Mutating a minibinder against a PemK/MazF family toxin

The target, a type II toxin-antitoxin system PemK/MazF family toxin from a Gammaproteobacteria bacterium: MPLLYQPKPGSIVICDFRGYVAPEMVKTRPVVVLAKSPTHPQLLTVVPISTTQPVPALACHIQLTTSPIPGKVVTCWAKCDMVATVALSRLDRVKVGHRQYDVPTLNPAELTAIKAAVAAALGVP

The starting binder, a 66-residue minibinder: MRERFREALRLLEELRREVTSERGKRLVSRLLRELREYGPEDEEVADRIYLTARVLAEIAREARRQ

In silico complex, binder last:
């Protein structure tokens, strides 16, 4: 279900990366919203979430303590070195049941940790 | 369009001077390359890279305050 409005920072949504070129993210996957564009209501900056354990694990890979996919107990990592700005039209709500959709939200501490991991990915203090 | 392109260049060059990690250098270099190659003729590319650069700059600014 397409989103009508920019979700708030910390929201978890499904992003369709179709049309991107490998080695970029090229499939549908969950993402964390880092920022809404204040001047472009159709654009958001996101960090992709993966169920693939990073090898080697780096400071820019944040293991999420809360499952971003309701009803599924699986370890996930935010890949904070893969930040991207995407169009709102690529985003959908998370399916949480039969015809049931939601936009889960990370707590503020997890969002802060992701932002710190983006800074770590850049190598800035 | 040219304003967004120039602002994106300024932000990314500033970030490039600040980043120290190999992954950070690759990220900033990739954004600069894409911006220089496609940004002058494609306003959407310039806008997306500009907004990415703004978010990265704000995160870096917050990290420096600590």
């Amino acid at each position: 279900m397409p989103l009508l409005y920019q979700p708030k920072p910390g929201s978890i949504v499904i992003c369709d990366f179709r049309g991107y070129v490998a080695p970029e993210m090229v499939k549908t996957r969950p993402v964390v919203v880092l920022a809404k564009s204040p001047t472009h209501p159709q654009l958001l900056t996101v960090v992709p979430i993966s169920t693939t354990q990073p090898v080697p694990a780096l400071a820019c890979h944040i293991q999420l303590t809360t499952s971003p996919i309701p009803g599924k107990v699986v370890t996930c990592w935010a890949k904070c070195d893969m930040v991207a700005t995407v169009a709102l039209s690529r985003l959908d709500r998370v399916k949480v049941g039969h015809r049931q959709y939601d936009v889960p939200t990370l707590n503020p501490a997890e969002l802060t940790a992701i932002k710190a991991a983006v800074a770590a990915a850049l190598g800035v203090p | 369009m040219r304003e967004r392109f120039r602002e994106a260049l300024r932000l990314l060059e500033e970030l490039r001077r600040e980043v120290t990690s190999e992954r950070g250098k690759r990220l900033v270099s990739r954004l600069l390359r894409e911006l220089r190659e496609y940004g002058p003729e494609d306003e959407e590319v310039a806008d997306r890279i500009y907004l990415t650069a703004r978010v990265l700059a704000e995160i870096a600014r917050e990290a420096r305050r600590q």

The site spans target strands bearing A35, L43, T45 and T85, a helix running through K115 to L122, and loop residues including S37, D81, V83 and G123. The binder lays its third helix across the strands and target helix, while the loop before its second helix meets the target backbone at A121 to G123. Nothing here comes from measurement; every structure and every effect on binding is predicted. Each step mutates the incumbent, the best binder so far.

Is the predicted effect on affinity of E to W at position 18, with G to M at position 24, positive, negative, or null? Negative, and the variant has no reliable pose. Binder E18 only grazes target G123 and V124, whereas binder G24 makes a backbone hydrogen bond with target A121. Such a close approach may leave no room for methionine, though either mutation could be responsible.

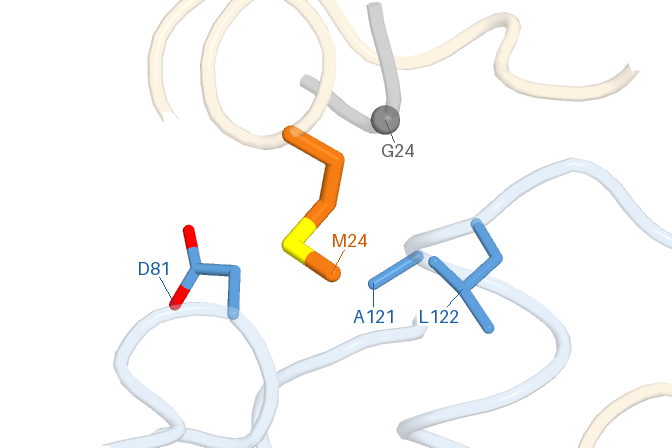
G to M at position 24 near target D81, A121 and L122, with the old side chain gray, the new one orange and the target's residues blue. Only one of the repeated predictions is pictured each time, with dashes for its possible hydrogen bonds; a bond that most other predictions lack is treated as absent in the text.

Will the target be bound less tightly, by prediction, after R to Y at position 48 and T to V at position 52? Yes, much less tightly, with no dependable pose. In the incumbent's third helix, R48 rests against target T85 and T52 hydrogen bonds to it. Valine keeps threonine's shape but lacks its hydroxyl, a plausible cost that cannot be separated from the tyrosine's effect.

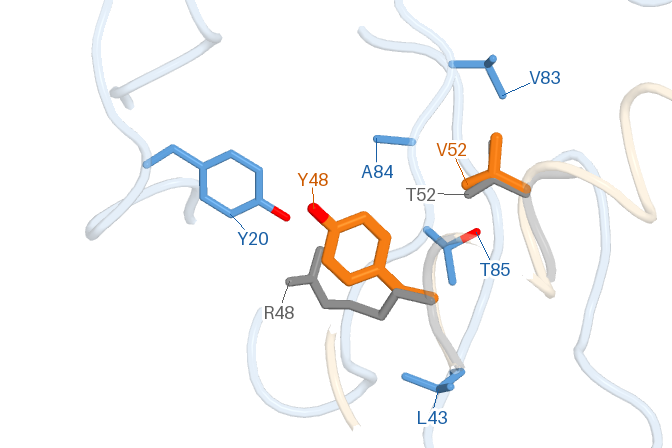
R to Y at position 48 and T to V at position 52, overlaid on the incumbent's pose near target L43, V83 and T85.

Evaluate R to Q at position 30 with E to L at position 62: is the predicted binder better, worse, or equivalent? Worse, and its placement becomes uncertain. Binder R30, in the second helix, has no consistent target contact, and binder E62, in the third, only brushes target K115. Two charges disappear, but these sparse contacts do not explain the result.

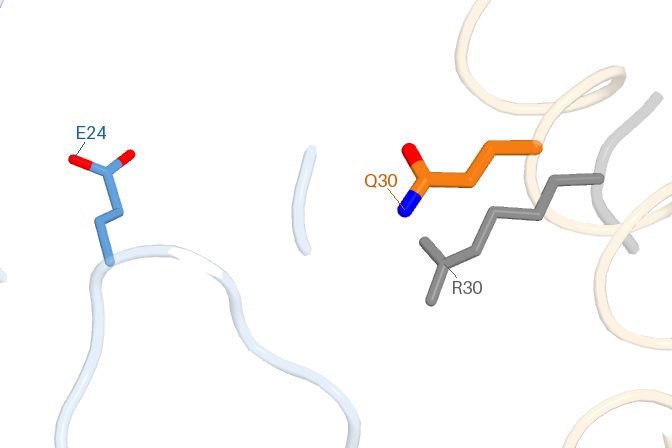
R to Q at position 30, shown with target E24.

Is the computed effect on affinity of V to I at position 19, with T to Y at position 52, positive, negative, or null? Strongly negative, leaving no trustworthy pose. The binder's loop residue V19 lies against target L122, and its T52 bonds to target T85. Both pairs that replace T52 fare badly, suggesting a need for a small polar side chain there, although neither isolates it.

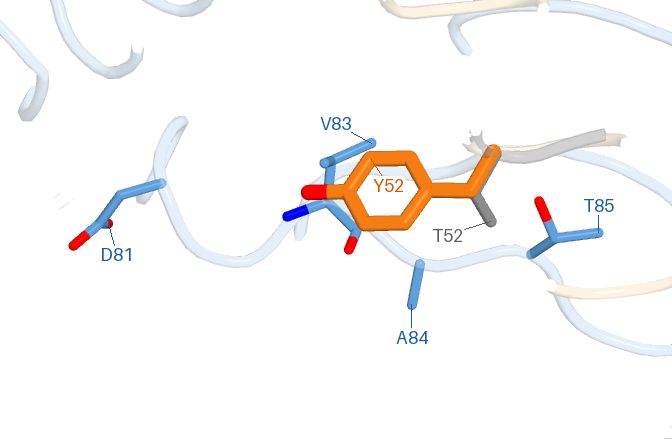
T to Y at position 52, overlaid on the incumbent's pose near target D81, V83, A84 and T85.

Will the target be bound less tightly in the model after S to N at position 21? Yes, less tightly, and the pose is no longer secure. Binder S21 hydrogen bonds to the backbone of target A121 and L122, at the end of the target helix. Asparagine is also polar, but its longer side chain probably cannot reproduce that geometry.

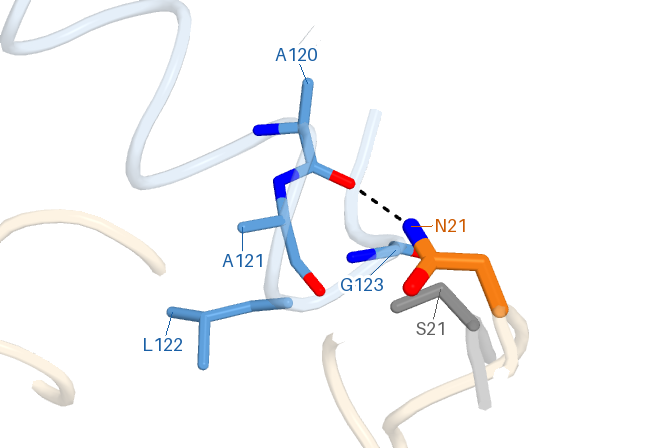
S to N at position 21 beside target A120 to G123.

Evaluate V to H at position 55 with I to M at position 59: better, worse, or equivalent in predicted binding? Worse, without a settled pose. On the binder's third helix, V55 sits against target A35 and T45, and I59 against target K115, V118 and A119. This largely nonpolar surface may suit compact branched residues better than a polar ring or a flexible chain.

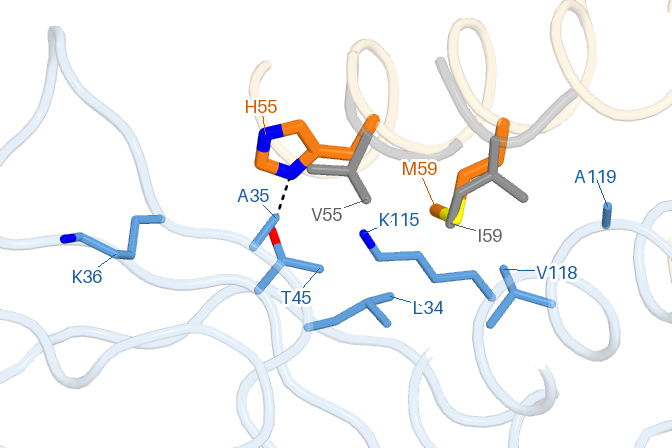
V to H at position 55 and I to M at position 59, with target A35, T45, K115, V118 and A119.

Is the expected effect on affinity of G to K at position 24, with V to S at position 55, positive, negative, or null? Strongly negative, with no credible placement. Lysine adds bulk where the binder backbone meets target A121, and serine offers less nonpolar surface to target A35 and T45. Either or both could account for the loss.

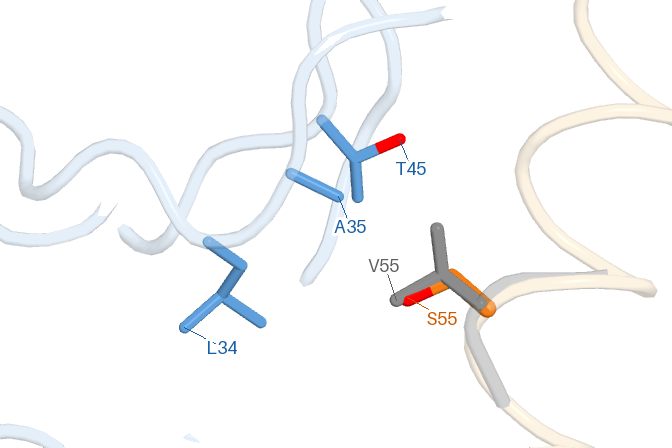
V to S at position 55, overlaid on the incumbent's pose near target L34, A35 and T45.

Will the target be bound less tightly, as modelled, after T to R at position 20? No, about equally tightly, so the incumbent stays. Binder T20 hydrogen bonds with the backbone of target L122 and G123. Arginine keeps the backbone-to-backbone bond to L122 and simply leans on G123, which suggests that this loop position works mainly through its main chain.

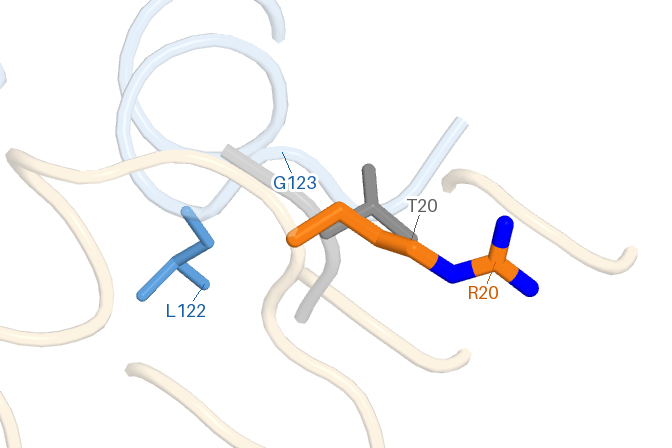
T to R at position 20 beside target L122 and G123.

Evaluate L to I at position 56 with I to V at position 59: is the predicted binder better, worse, or equivalent? Much worse, and no pose is convincing. Binder L56 fits against target V83 and L122, while binder I59 covers the target helix. Both replacements remain hydrophobic, so the shifted branch, the lost carbon or both may be spoiling a close fit.

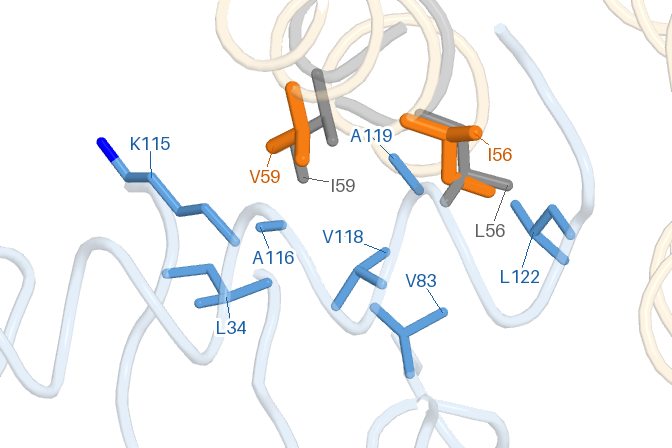
L to I at position 56 and I to V at position 59, with target V83, K115, V118, A119 and L122.

Is the predicted effect on affinity of S to R at position 21, with L to M at position 56, positive, negative, or null? Negative, with the pose left in doubt. Arginine seems a poor substitute for serine's short reach to the backbone of target A121 and L122. Methionine also changes the shape presented to target V83 and L122, and its share is unknown.

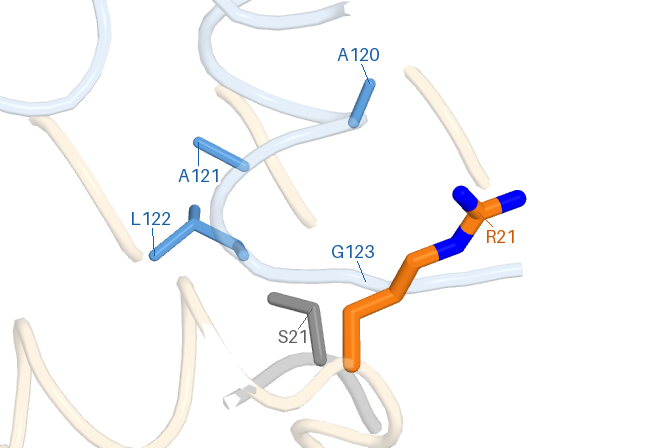
S to R at position 21 beside target A120 to G123.

Will the target be bound less tightly, by computation, after S to G at position 21 and I to K at position 59? Yes, much less tightly, with no reliable pose. Glycine removes the hydroxyl that reaches the target backbone. Lysine puts a positive charge where isoleucine meets target V118, A119 and the positive K115. Both are plausible liabilities.

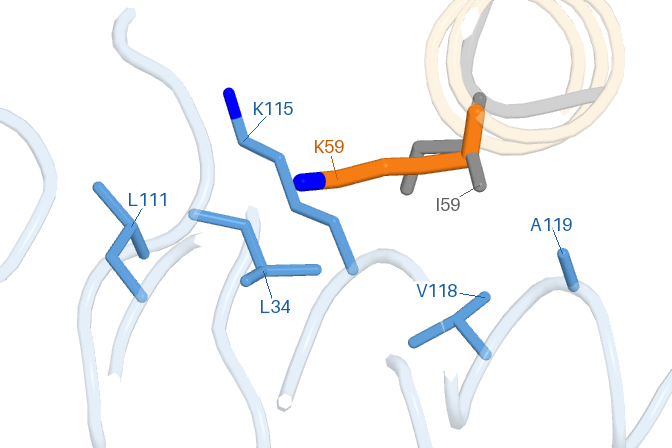
I to K at position 59, overlaid on the incumbent's pose near target K115, V118 and A119.

Evaluate L to M at position 27 with R to Y at position 54: better, worse, or equivalent in predicted binding? Much better, and the pair joins the incumbent. In the binder's second helix, L27 only skims target D81, V83 and L122, whereas M27 settles against D81, A121 and L122. Binder R54 grazes target P38, and Y54 has no consistent contact. Elsewhere, binder L51 gains target L44 and binder R23 loses target L58. Methionine's longer reach is the likelier explanation, but it is not tested alone.

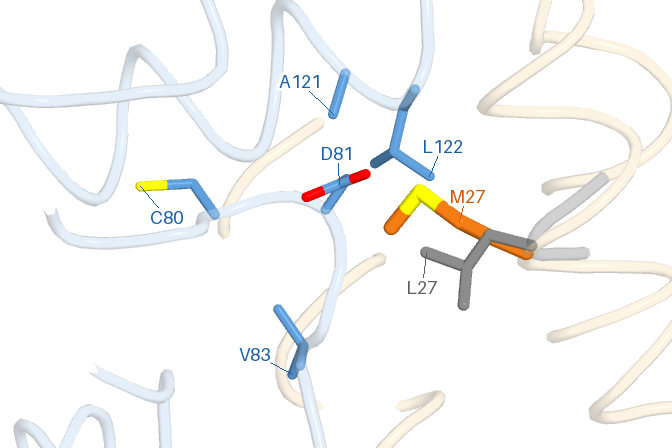
L to M at position 27 among target D81, V83, A121 and L122.

Is the modelled effect on affinity of L to D at position 51 positive, negative, or null? Positive, and the mutation is kept. In the third helix, leucine lies against target S37, L43, L44 and T85. Aspartate gives up both leucines but stays against S37 and T85 and adds a hydrogen bond to S37. Binder Y54 now rests on target P38 too. A spot flanked by hydroxyls apparently rewards a polar partner over broader nonpolar contact.

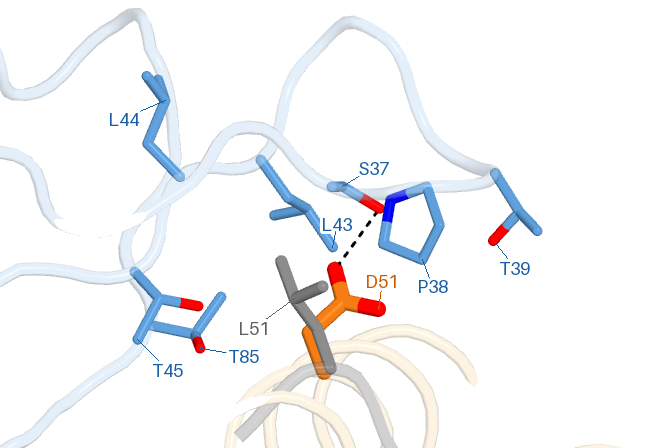
L to D at position 51 among target S37, P38, L43, L44 and T85.

Will the target be bound less tightly, by prediction, after E to Y at position 18 and R to Q at position 48? Yes, less tightly. Binder Y18, like the glutamate, only brushes the target's tail. Binder Q48 touches target L43 and T85 but lacks the backbone hydrogen bond that R48 makes to T85 in the incumbent. That loss may matter, despite a new contact between binder R64 and target V124.

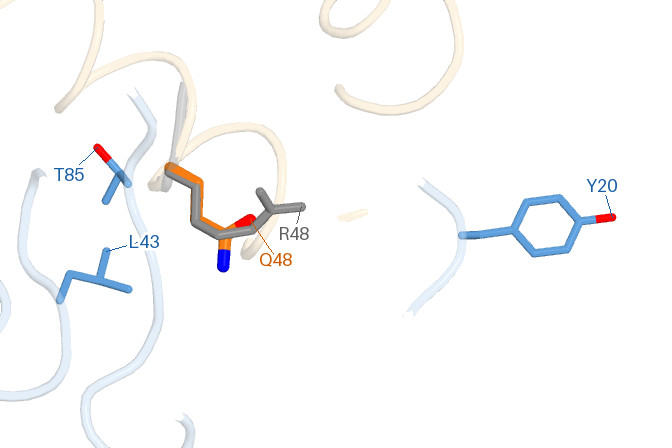
R to Q at position 48 near target Y20, L43 and T85.

Evaluate R to I at position 23 with R to K at position 48: is the predicted binder better, worse, or equivalent? Better, and both mutations carry forward. In the second helix, R23 touches target C60 and forms a salt bridge with target D81; I23 trades these for nonpolar contact with target L58 and A121. Binder K48 keeps the backbone bond to target T85 and adds target L43, although it sits near the like charge of target R90. Either mutation could supply the gain.

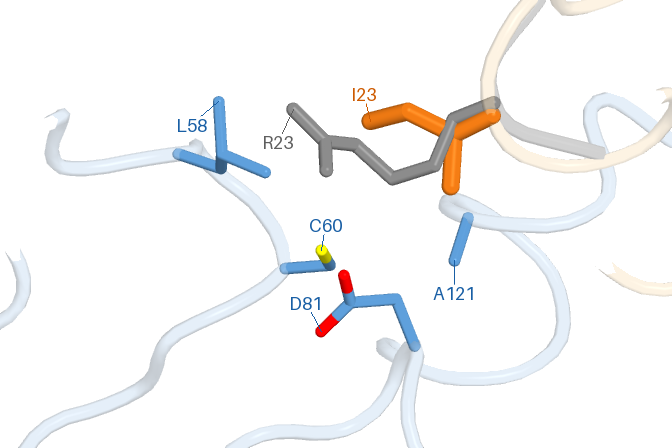
R to I at position 23 among target L58, C60, D81 and A121.

Is the computed effect on affinity of M to R at position 1, with I to R at position 23, positive, negative, or null? Negative. Binder position 1 has no consistent target contact either way. Binder R23 regains target C60 and the salt bridge to D81, but leaves L58 and A121. The nonpolar contact seems worth more than the charge pair.

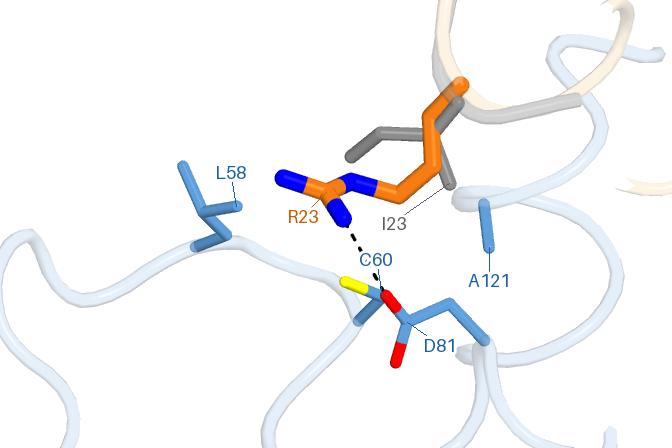
I to R at position 23 with target L58, C60, D81 and A121.

Will the target be bound less tightly in the model after E to Y at position 18 and I to R at position 23? Yes, less tightly. Binder position 18 merely grazes target G123 before and after, while R23 again exchanges target L58 and A121 for the D81 salt bridge. The same outcome with a different companion mutation strengthens the case for isoleucine.

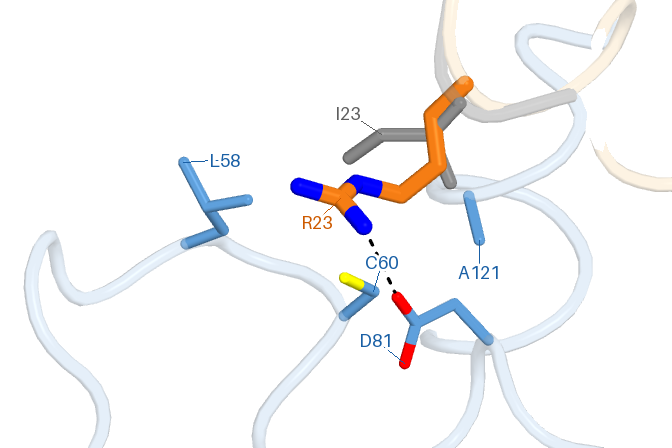
I to R at position 23 near target L58, C60, D81 and A121.

Evaluate I to F at position 23 with D to S at position 47: better, worse, or equivalent in predicted binding? Much worse. Binder F23 touches target D81 and A121 but misses L58, and S47 loses aspartate's faint contact with target H40 and L43. Binder S21 gains a backbone bond with target L122, but G24 loses its bond to A121, and M27 parts from A121 and L122. The bulky ring may be prying the second helix away, though serine could contribute.

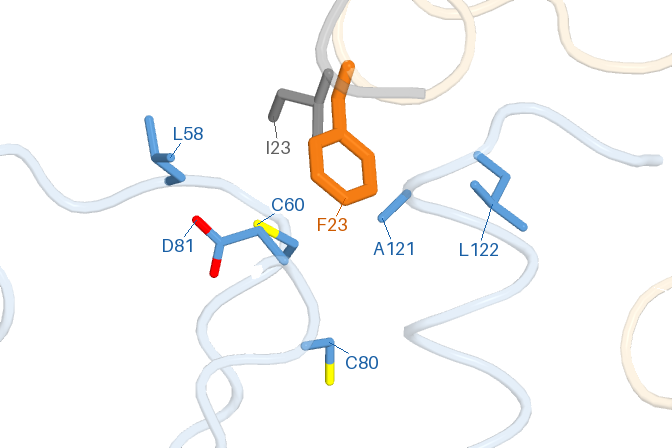
I to F at position 23 among target L58, D81, A121 and L122.

Is the expected effect on affinity of V to T at position 55 positive, negative, or null? Roughly null, so valine stays. In the incumbent, V55 lies against target T45; threonine keeps that contact and also reaches target L34. Given the losses in pairs containing histidine or serine, the shared branched shape may matter more here than strict hydrophobicity.

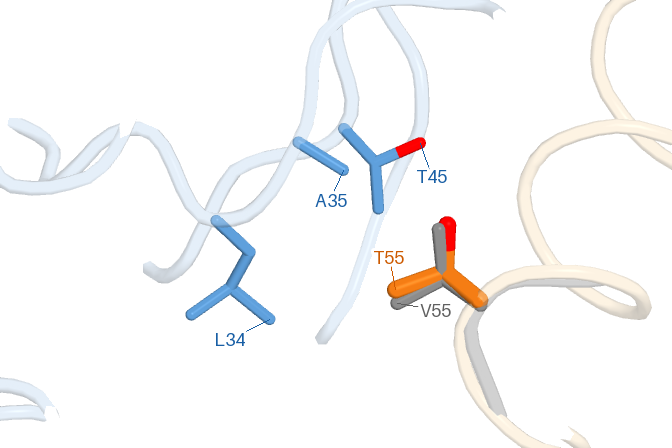
V to T at position 55 near target L34, A35 and T45.

The best design overall carries I23, M27, K48, D51 and Y54, and is predicted to bind far better than the start, with a confidently modelled interface: MRERFREALRLLEELRREVTSEIGKRMVSRLLRELREYGPEDEEVADKIYDTAYVLAEIAREARRQ

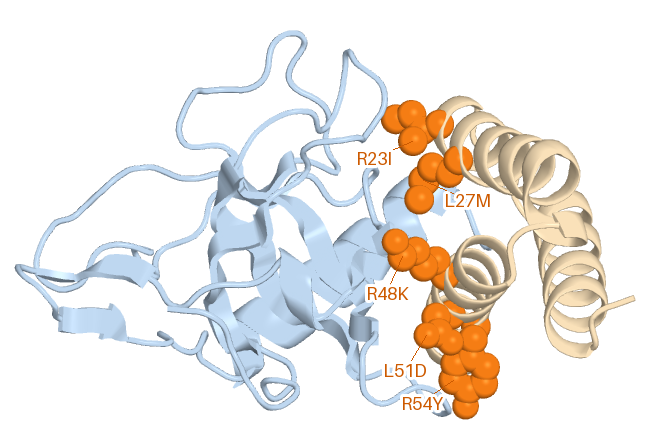
The whole final complex, with the target pale blue, the binder pale orange and the side chains that differ from the start as orange spheres.

Around target A121 to G123, the predictions favor a close backbone approach, with serine at binder position 21 and probably glycine at 24, while 20 accepts threonine or arginine. Beside this, they favor isoleucine at binder 23 against target L58 and A121, and methionine at 27 against target D81, A121 and L122.

Along the binder's third helix, they favor aspartate at 51 for target S37, threonine at 52 for target T85, and lysine or arginine at 48 with its backbone bond to T85. The nonpolar patch appears to want valine or threonine at binder 55, leucine at 56 and isoleucine at 59. Apart from positions 20, 21, 51 and 55, these preferences rest on paired mutations and are less certain.

The predictions discourage replacing binder S21, enlarging G24, putting arginine or a bulky ring at 23, removing the small hydroxyl side chain at 52, and reshaping or charging the hydrophobic pair at 56 and 59.